The target is bacterial glutamyl-tRNA amidotransferase.

Target sequence: MPSEIYVKIQNDLKRALKSGDSFVSGALRYIVSEIKNAEIELRVTKEELSDDKVLRVLSKQAKQREDSIAEFRRGNRADLVEKEEKELAIIKSYMPKGLSEVEIKALVQEAVSETGASAPADMGKVMKVLMPKVAGKADGKMVADKVKELLSS

Starting binder sequence: GPLSPREEEEARERAEEKRRLLKDPGFRARFRAAFGDDLSEDEVDRYLRFAFEMYEAAQGVLPTASEMDAFMEDAAESSSQ

Predicted complex (target, then binder):
Amino acid sequence: MPSEIYVKIQNDLKRALKSGDSFVSGALRYIVSEIKNAEIELRVTKEELSDDKVLRVLSKQAKQREDSIAEFRRGNRADLVEKEEKELAIIKSYMPKGLSEVEIKALVQEAVSETGASAPADMGKVMKVLMPKVAGKADGKMVADKVKELLSS
Amino acid sequence: GPLSPREEEEARERAEEKRRLLKDPGFRARFRAAFGDDLSEDEVDRYLRFAFEMYEAAQGVLPTASEMDAFMEDAAESSSQ
Repeated sequence: MPSEIYVKIQNDLKRALKSGDSFVSGALRYIVSEIKNAEIELRVTKEELSDDKVLRVLSKQAKQREDSIAEFRRGNRADLVEKEEKELAIIKSYMPKGLSEVEIKALVQEAVSETGASAPADMGKVMKVLMPKVAGKADGKMVADKVKELLSS
Repeated sequence: GPLSPREEEEARERAEEKRRLLKDPGFRARFRAAFGDDLSEDEVDRYLRFAFEMYEAAQGVLPTASEMDAFMEDAAESSSQ
């Protein structure tokens, strides 16, 4: 078994099934199904299912939930928002912690300084410097908001 | 204020276009041409999602395909100056 994260997810699924937690077991079954789909594709290319590849699947699943939450909020479907938020929390519990607000602010300040950015029109060049440092570790909207704050002050 | 029905429909269409573009091989190839030929599929996924989020934060709406292409060209051009 090559992925420790995948093993943990499978064990948590077994526990949820034994305890009768149908919401958690349903969410974990879907996650396991998506990881198995990714594993099938890796067999074609003779690659192993690593933690990195499992995290890639989890990241895609988390983003899909975030997009759905935004849509359901606009439709005033609080019931569906609550459901998606619970599923999102389960997915994120298997992912490493993202960058803290302090870490994000520091990276943004560094990027603004490095690029010489001074106005909102410079957002694109700040983005290019920030992408490898924060993509996958921080919400792009949160990062963008910090950049805008710095460039407006 | 709240979005009008027309604005809500446009927002839905733009969200669908984002989902389509994230999977589109031609669009992903153009992204690589602008930001790095050696990016892995995972890096392209992460960077594209980040770019869409940055565009939306800057412009208040998600981009169309042509708007995102222009945004990517501006980002690439700025780094060469």

All structures and binding effects here are computed estimates and would need confirming by experiment.

## Candidate 1: Asp42Gln, Ser78Glu

In the starting binder, the first incumbent, Asp42 on helix 3 forms a salt bridge with target Arg56, and Ser78 on helix 4 rests against target Lys125. The variant's predicted grip is no tighter or looser than before. Gln42 lies against target Asp52 and Lys53, while Glu78 pairs with Lys125, so one salt bridge may replace another. Neither substitution is kept.

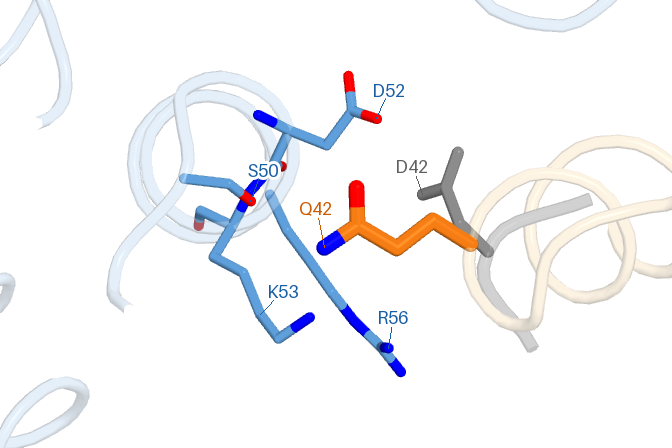
Asp42Gln, old side chain gray and new orange, with target Ser50, Asp52, Lys53 and Arg56 in blue. Throughout, dashed lines are the polar contacts of just the one model drawn; some don't hold up in repeat predictions, and the text doesn't count them.

## Candidate 2: Lys18Pro

Lys18, on helix 1, has no stable target contact. Bearing Lys18Pro, the binder is predicted to bind with unchanged strength, and the incumbent stays. Pro18 also makes no lasting contact, though a few contacts change elsewhere. Proline usually disrupts helices, so this stretch probably contributes little.

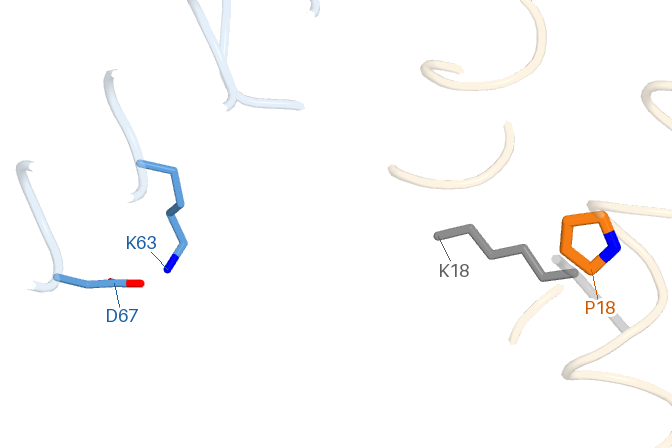
Lys18Pro, with target Lys63 and Asp67.

## Candidate 3: Glu7Gln

Glu7, also on helix 1, lies away from the target. Judged against the incumbent, Glu7Gln confers no change in predicted binding and is set aside. Gln7 is likewise out of reach, which probably makes the lost charge unimportant.

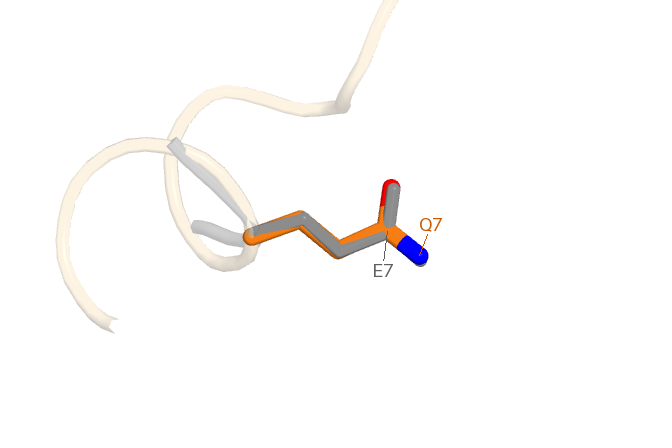
Glu7Gln, old binder overlaid on the new pose, with no target residue near enough to draw.

## Candidate 4: Phe50Leu

Phe50, on helix 3, covers target Met127, Met131, Val134, Ala135, Gly140 and Val143. Placed in the incumbent, Phe50Leu seems inconsequential for predicted binding and is not retained. Leu50 reaches only Met131 and Ala135. The contacts do not explain why this smaller footprint costs so little.

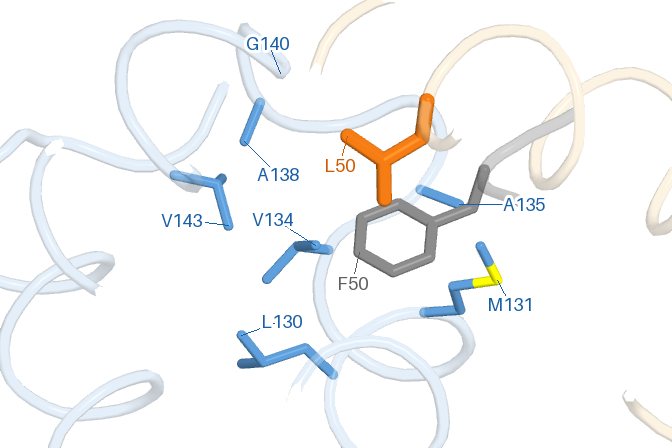
Phe50Leu, with target Met131, Val134, Ala135, Gly140 and Val143.

## Candidate 5: Ala57Leu, Ser78Glu

The backbone of Ala57, on helix 3, hydrogen-bonds to target Lys148, and Ser78 touches target Lys125. Against the incumbent, the pair is predicted to be weaker and is dropped. The complex cannot be modelled reliably. Since Ser78Glu is tolerated in candidate 1, leucine's bulk is the likelier cause, though it is not tested alone.

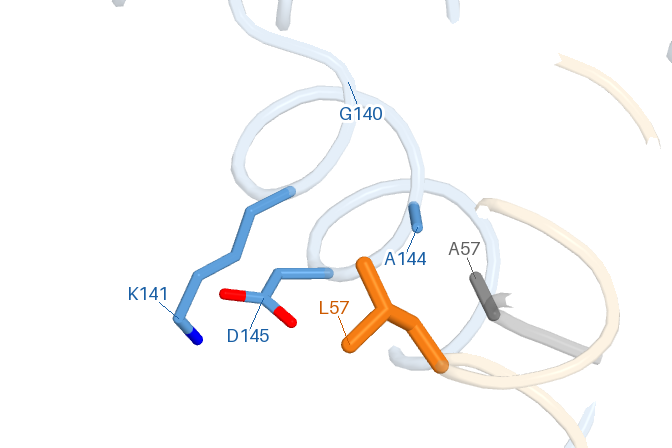
Ala57Leu, with target Gly140, Lys141, Ala144 and Asp145.

## Candidate 6: Met54Val

Met54, on helix 3, lies against target Met123, Met127 and Ala144. What follows from Met54Val is a large predicted enhancement of binding, making this the incumbent. Val54 keeps Met127 and Ala144, leaves Met123, and gains target Gly140 and Val143. A compact, branched side chain probably fits this nonpolar patch better than long, flexible methionine and lets the helix sit closer.

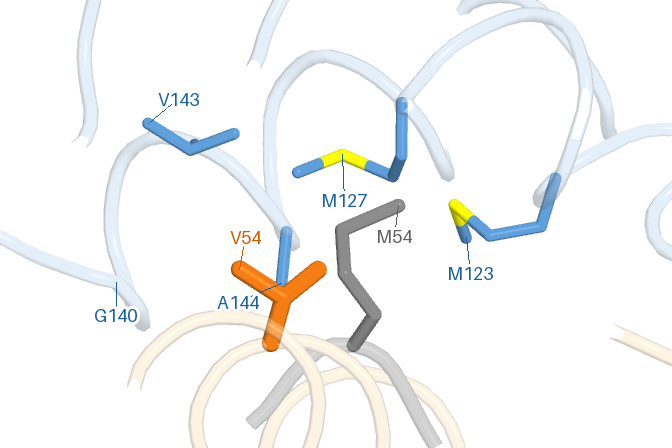
Met54Val, with target Met123, Met127, Gly140, Val143 and Ala144.

## Candidate 7: Glu16Arg, Tyr47Glu, Ser78Ala

Glu16, on helix 1, has no regular partner. Tyr47, on helix 3, covers target Met131, Pro132 and Ala135, and Ser78 meets target Lys125. The variant's modelled grip is about as tight as before, so the incumbent stands. Arg16 stays unengaged, Glu47 retains only Met131, and Ala78 adds target Lys128. Small losses and gains may cancel.

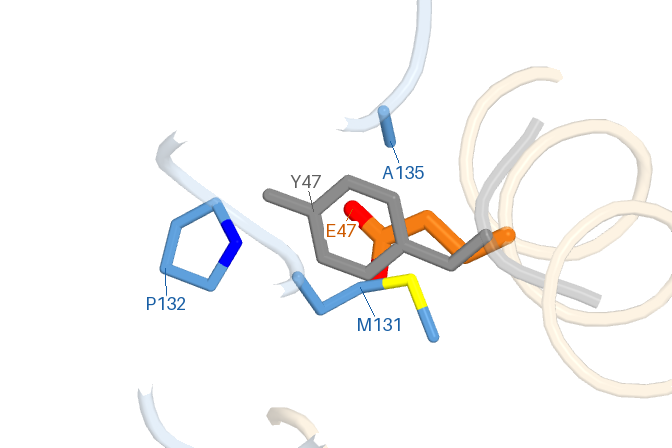
Tyr47Glu, with target Met131, Pro132 and Ala135.

## Candidate 8: Asp42Tyr, Tyr47Val, Asp74Lys

In the incumbent, Asp42 pairs with target Lys53, and Tyr47 covers the patch around target Met131. Asp74, on helix 4, hydrogen-bonds to the backbone of target Gly124 and Lys125 and forms a salt bridge with the latter. Bearing these substitutions, the binder is predicted to bind far less strongly, and they are discarded. No trustworthy pose emerges. Lys74 might repel Lys125, but the blame cannot be apportioned.

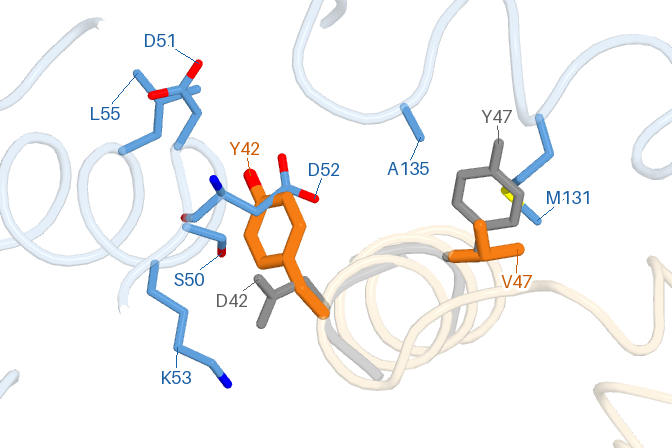
Asp42Tyr and Tyr47Val, overlaid on the earlier pose, with target Asp52, Lys53, Met131 and Ala135.

## Candidate 9: Arg46Leu, Ser78Leu, Ser79Asp

Arg46, on helix 3, pairs with target Asp52 and touches target Ala135. On helix 4, Ser78 meets target Lys125, and Ser79 grazes target Lys128. Judged against the incumbent, the trio confers improved predicted binding and is carried forward.

Leu46 rests on target Ser59, Ala135 and Gly136, Leu78 spans target Thr115, Lys125 and Lys128, and Asp79 forms a salt bridge with Lys128. Lysine offers a nonpolar stem and a charged tip, so leucine beside aspartate plausibly suits it, though the gain belongs to the set.

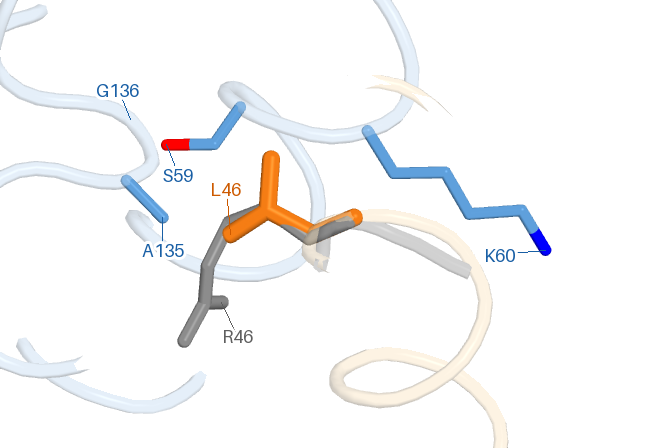
Arg46Leu, old binder overlaid on the new pose, with target Ser59, Lys60, Ala135 and Gly136.

## Candidate 10: Glu53Ile, Asp74Glu, Leu78Glu

Glu53, on helix 3, pairs with target Lys63 and hydrogen-bonds to the backbone of target Gly140. Asp74 holds the target backbone at Gly124 and Lys125, and Leu78 lies across target Thr115, Lys125 and Lys128. In the incumbent, these substitutions seem unfavorable to predicted binding, and none is kept. Ile53 and Glu74 merely touch Gly140 and Gly124, respectively, while Glu78 preserves leucine's contacts. The lost hydrogen bonds and salt bridges are a likely cause.

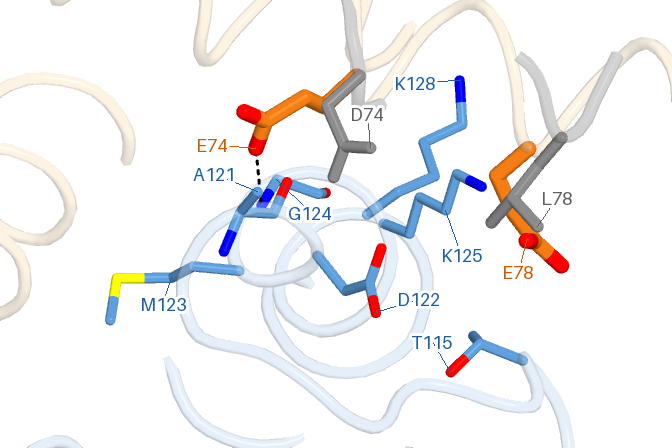
Asp74Glu and Leu78Glu, with target Thr115, Asp122, Gly124, Lys125 and Lys128.

## Candidate 11: Ala34Lys, Leu46Lys, Glu53Thr

Ala34, on helix 2, bonds through its backbone to target Lys128. Leu46 contacts target Ser59, Ala135 and Gly136, and Glu53 links target Lys63 and Gly140. Versus the incumbent, predicted binding is far weaker, and the set is dropped. Lys34 keeps the backbone bond, Lys46 loses Ser59, and Thr53 only touches Gly140. The pose shifts, taking binder Val54 off target Val143 and Ala144. Added positive charge near a lysine-rich surface may contribute.

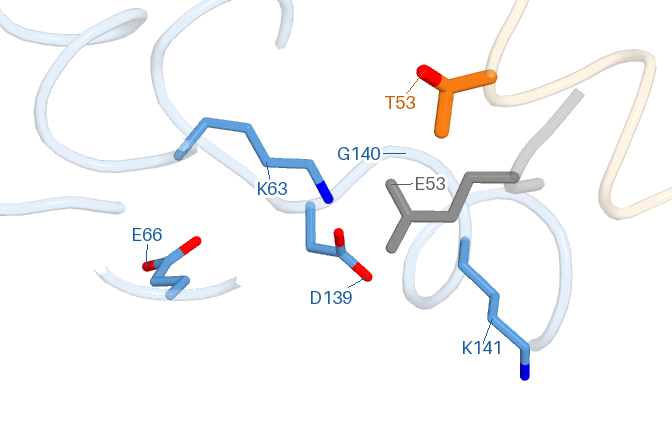
Glu53Thr, with target Lys63, Glu66, Asp139 and Gly140.

## Candidate 12: Ala76Arg

Ala76, on helix 4, only brushes target Lys128. The change to arginine has no net effect on computed binding and is not adopted. Arg76 is just as marginal, so its charge can probably escape into solvent.

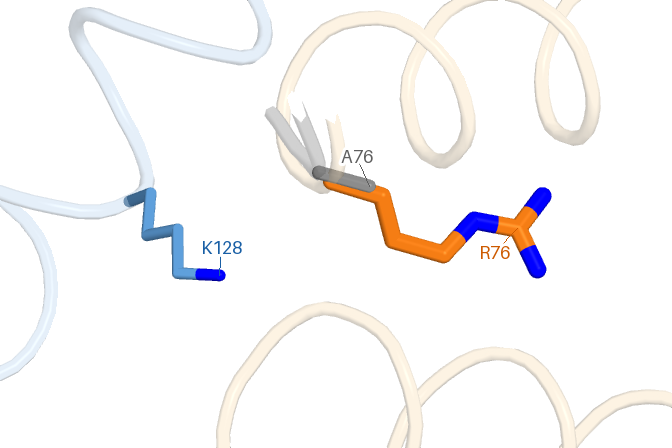
Ala76Arg, with target Lys128.

## Candidate 13: Tyr55Leu, Asp74Ser

Tyr55, on helix 3, has no persistent target contact. Asp74 bonds to target Gly124 and Lys125 but sits near the like charge of target Asp122. The variant's predicted grip is tighter than before, and it becomes the incumbent.

Ser74 gives up the Lys125 salt bridge, keeps the backbone hydrogen bonds and adds one to the backbone of target Ala121. Leu55 just grazes target Met123. A small, neutral hydroxyl plausibly satisfies this backbone without repelling Asp122, although neither substitution is tested alone.

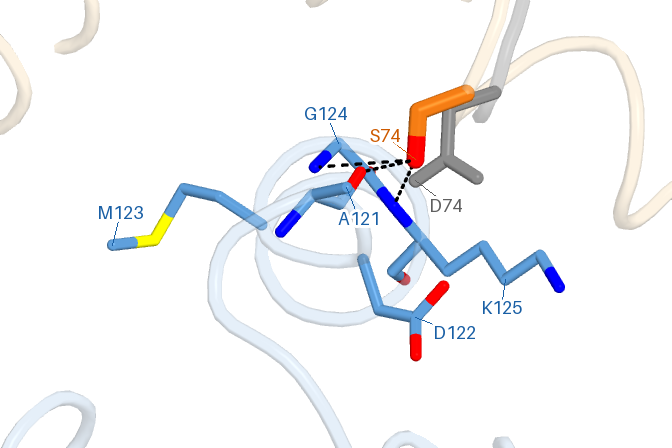
Asp74Ser, with target Ala121, Asp122, Gly124 and Lys125.

## Candidate 14: Phe50Tyr, Ala58Asp, Phe71Leu

Phe50 covers the patch around target Met131, and Ala58, on helix 3, skims target Met123, Ala144 and Lys148. Phe71, on helix 4, meets target Met123, Gly124 and Met127. Bearing all three substitutions, the binder is expected to bind about as strongly, so the incumbent remains. Tyr50 hydrogen-bonds to the backbone of target Ala138 and Asp58 pairs with Lys148, but Leu71 loses Met127. Polar gains may offset lost packing.

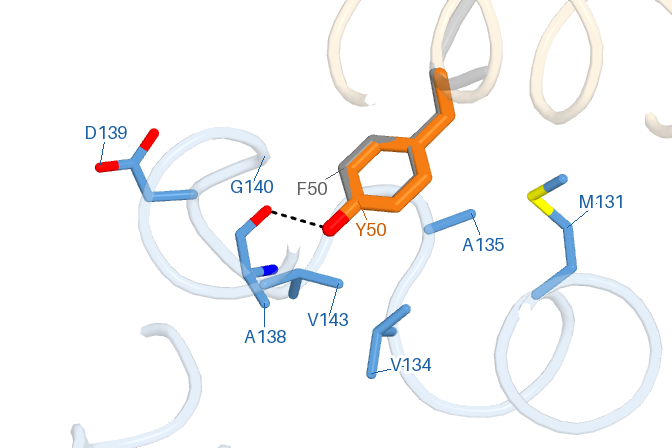
Phe50Tyr, old binder overlaid on the new pose, with target Met131, Val134, Ala135 and Ala138.

## Candidate 15: Arg49Thr

Arg49, on helix 3, forms a salt bridge with target Asp67. Judged against the incumbent, Arg49Thr confers no appreciable change in predicted binding and is left out. Thr49 finds no stable partner, suggesting that the bridge is worth little, as is common where water competes.

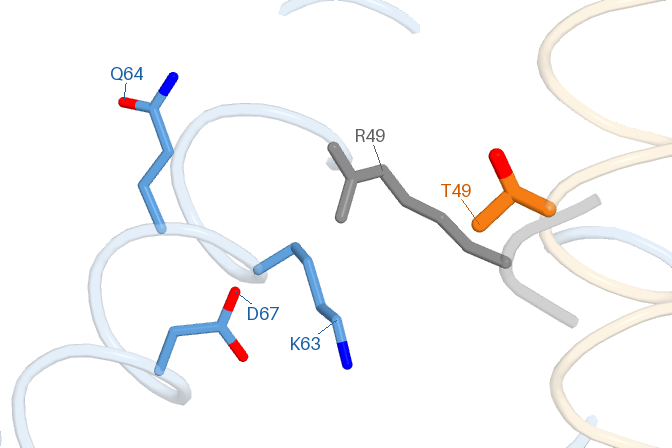
Arg49Thr, with target Lys63, Gln64 and Asp67.

## Candidate 16: Ala11Asp, Ala34Arg, Glu53Gln

Ala11, on helix 1, is unengaged, the Ala34 backbone bonds to target Lys128, and Glu53 links target Lys63 and Gly140. Placed in the incumbent, the set seems unfavorable to predicted binding and is rejected. Asp11 pairs with target Arg74, and Arg34 keeps the backbone bond. Gln53 hydrogen-bonds to target Lys63, Asp139 and Gly140 but forms no salt bridge. That loss may matter, as may binder Phe35 and Val54 leaving target Met127 and Val143, respectively.

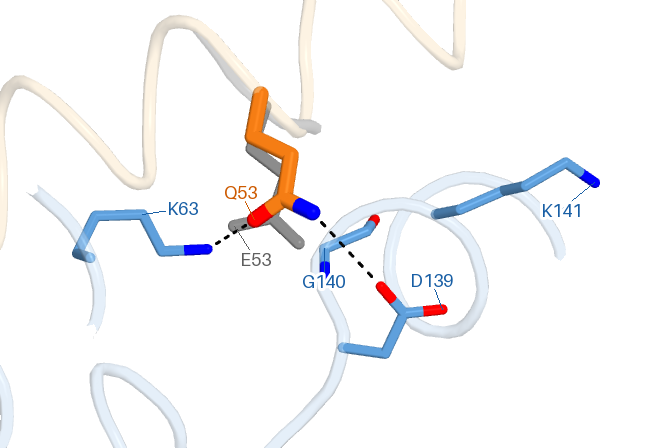
Glu53Gln, with target Lys63, Asp139, Gly140 and Lys141.

## What the predictions favor

The best design is candidate 13, carrying Arg46Leu, Met54Val, Tyr55Leu, Asp74Ser, Ser78Leu and Ser79Asp. It is predicted to bind far better than the start, through a confidently modelled interface.

Final binder sequence: GPLSPREEEEARERAEEKRRLLKDPGFRARFRAAFGDDLSEDEVDLYLRFAFEVLEAAQGVLPTASEMDAFMESAAELDSQ

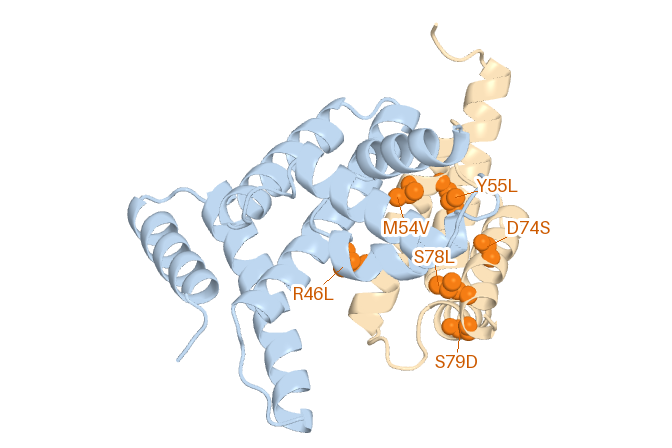
The final complex, target pale blue and binder pale orange, with side chains that differ from the start as orange spheres.

The predictions favor a nonpolar core, with binder Phe35, Leu46, Tyr47, Phe50, Val54 and Phe71 covering the target surface around Met127, Met131, Ala135 and Val143. The clearest preference is for compact valine over methionine at 54, whereas position 50 tolerates leucine.

Around that core, grouped substitutions point to a small, neutral hydrogen-bonding residue at binder position 74, a nonpolar one at 78, and acids at 79 and 53, facing target Lys128 and Lys63.

The predictions argue against replacing binder Glu53, placing long charged residues at 74 or adding bulk at 57, though each is tested only alongside other changes. Single substitutions at binder positions 7, 18, 49 and 76 bring no predicted gain.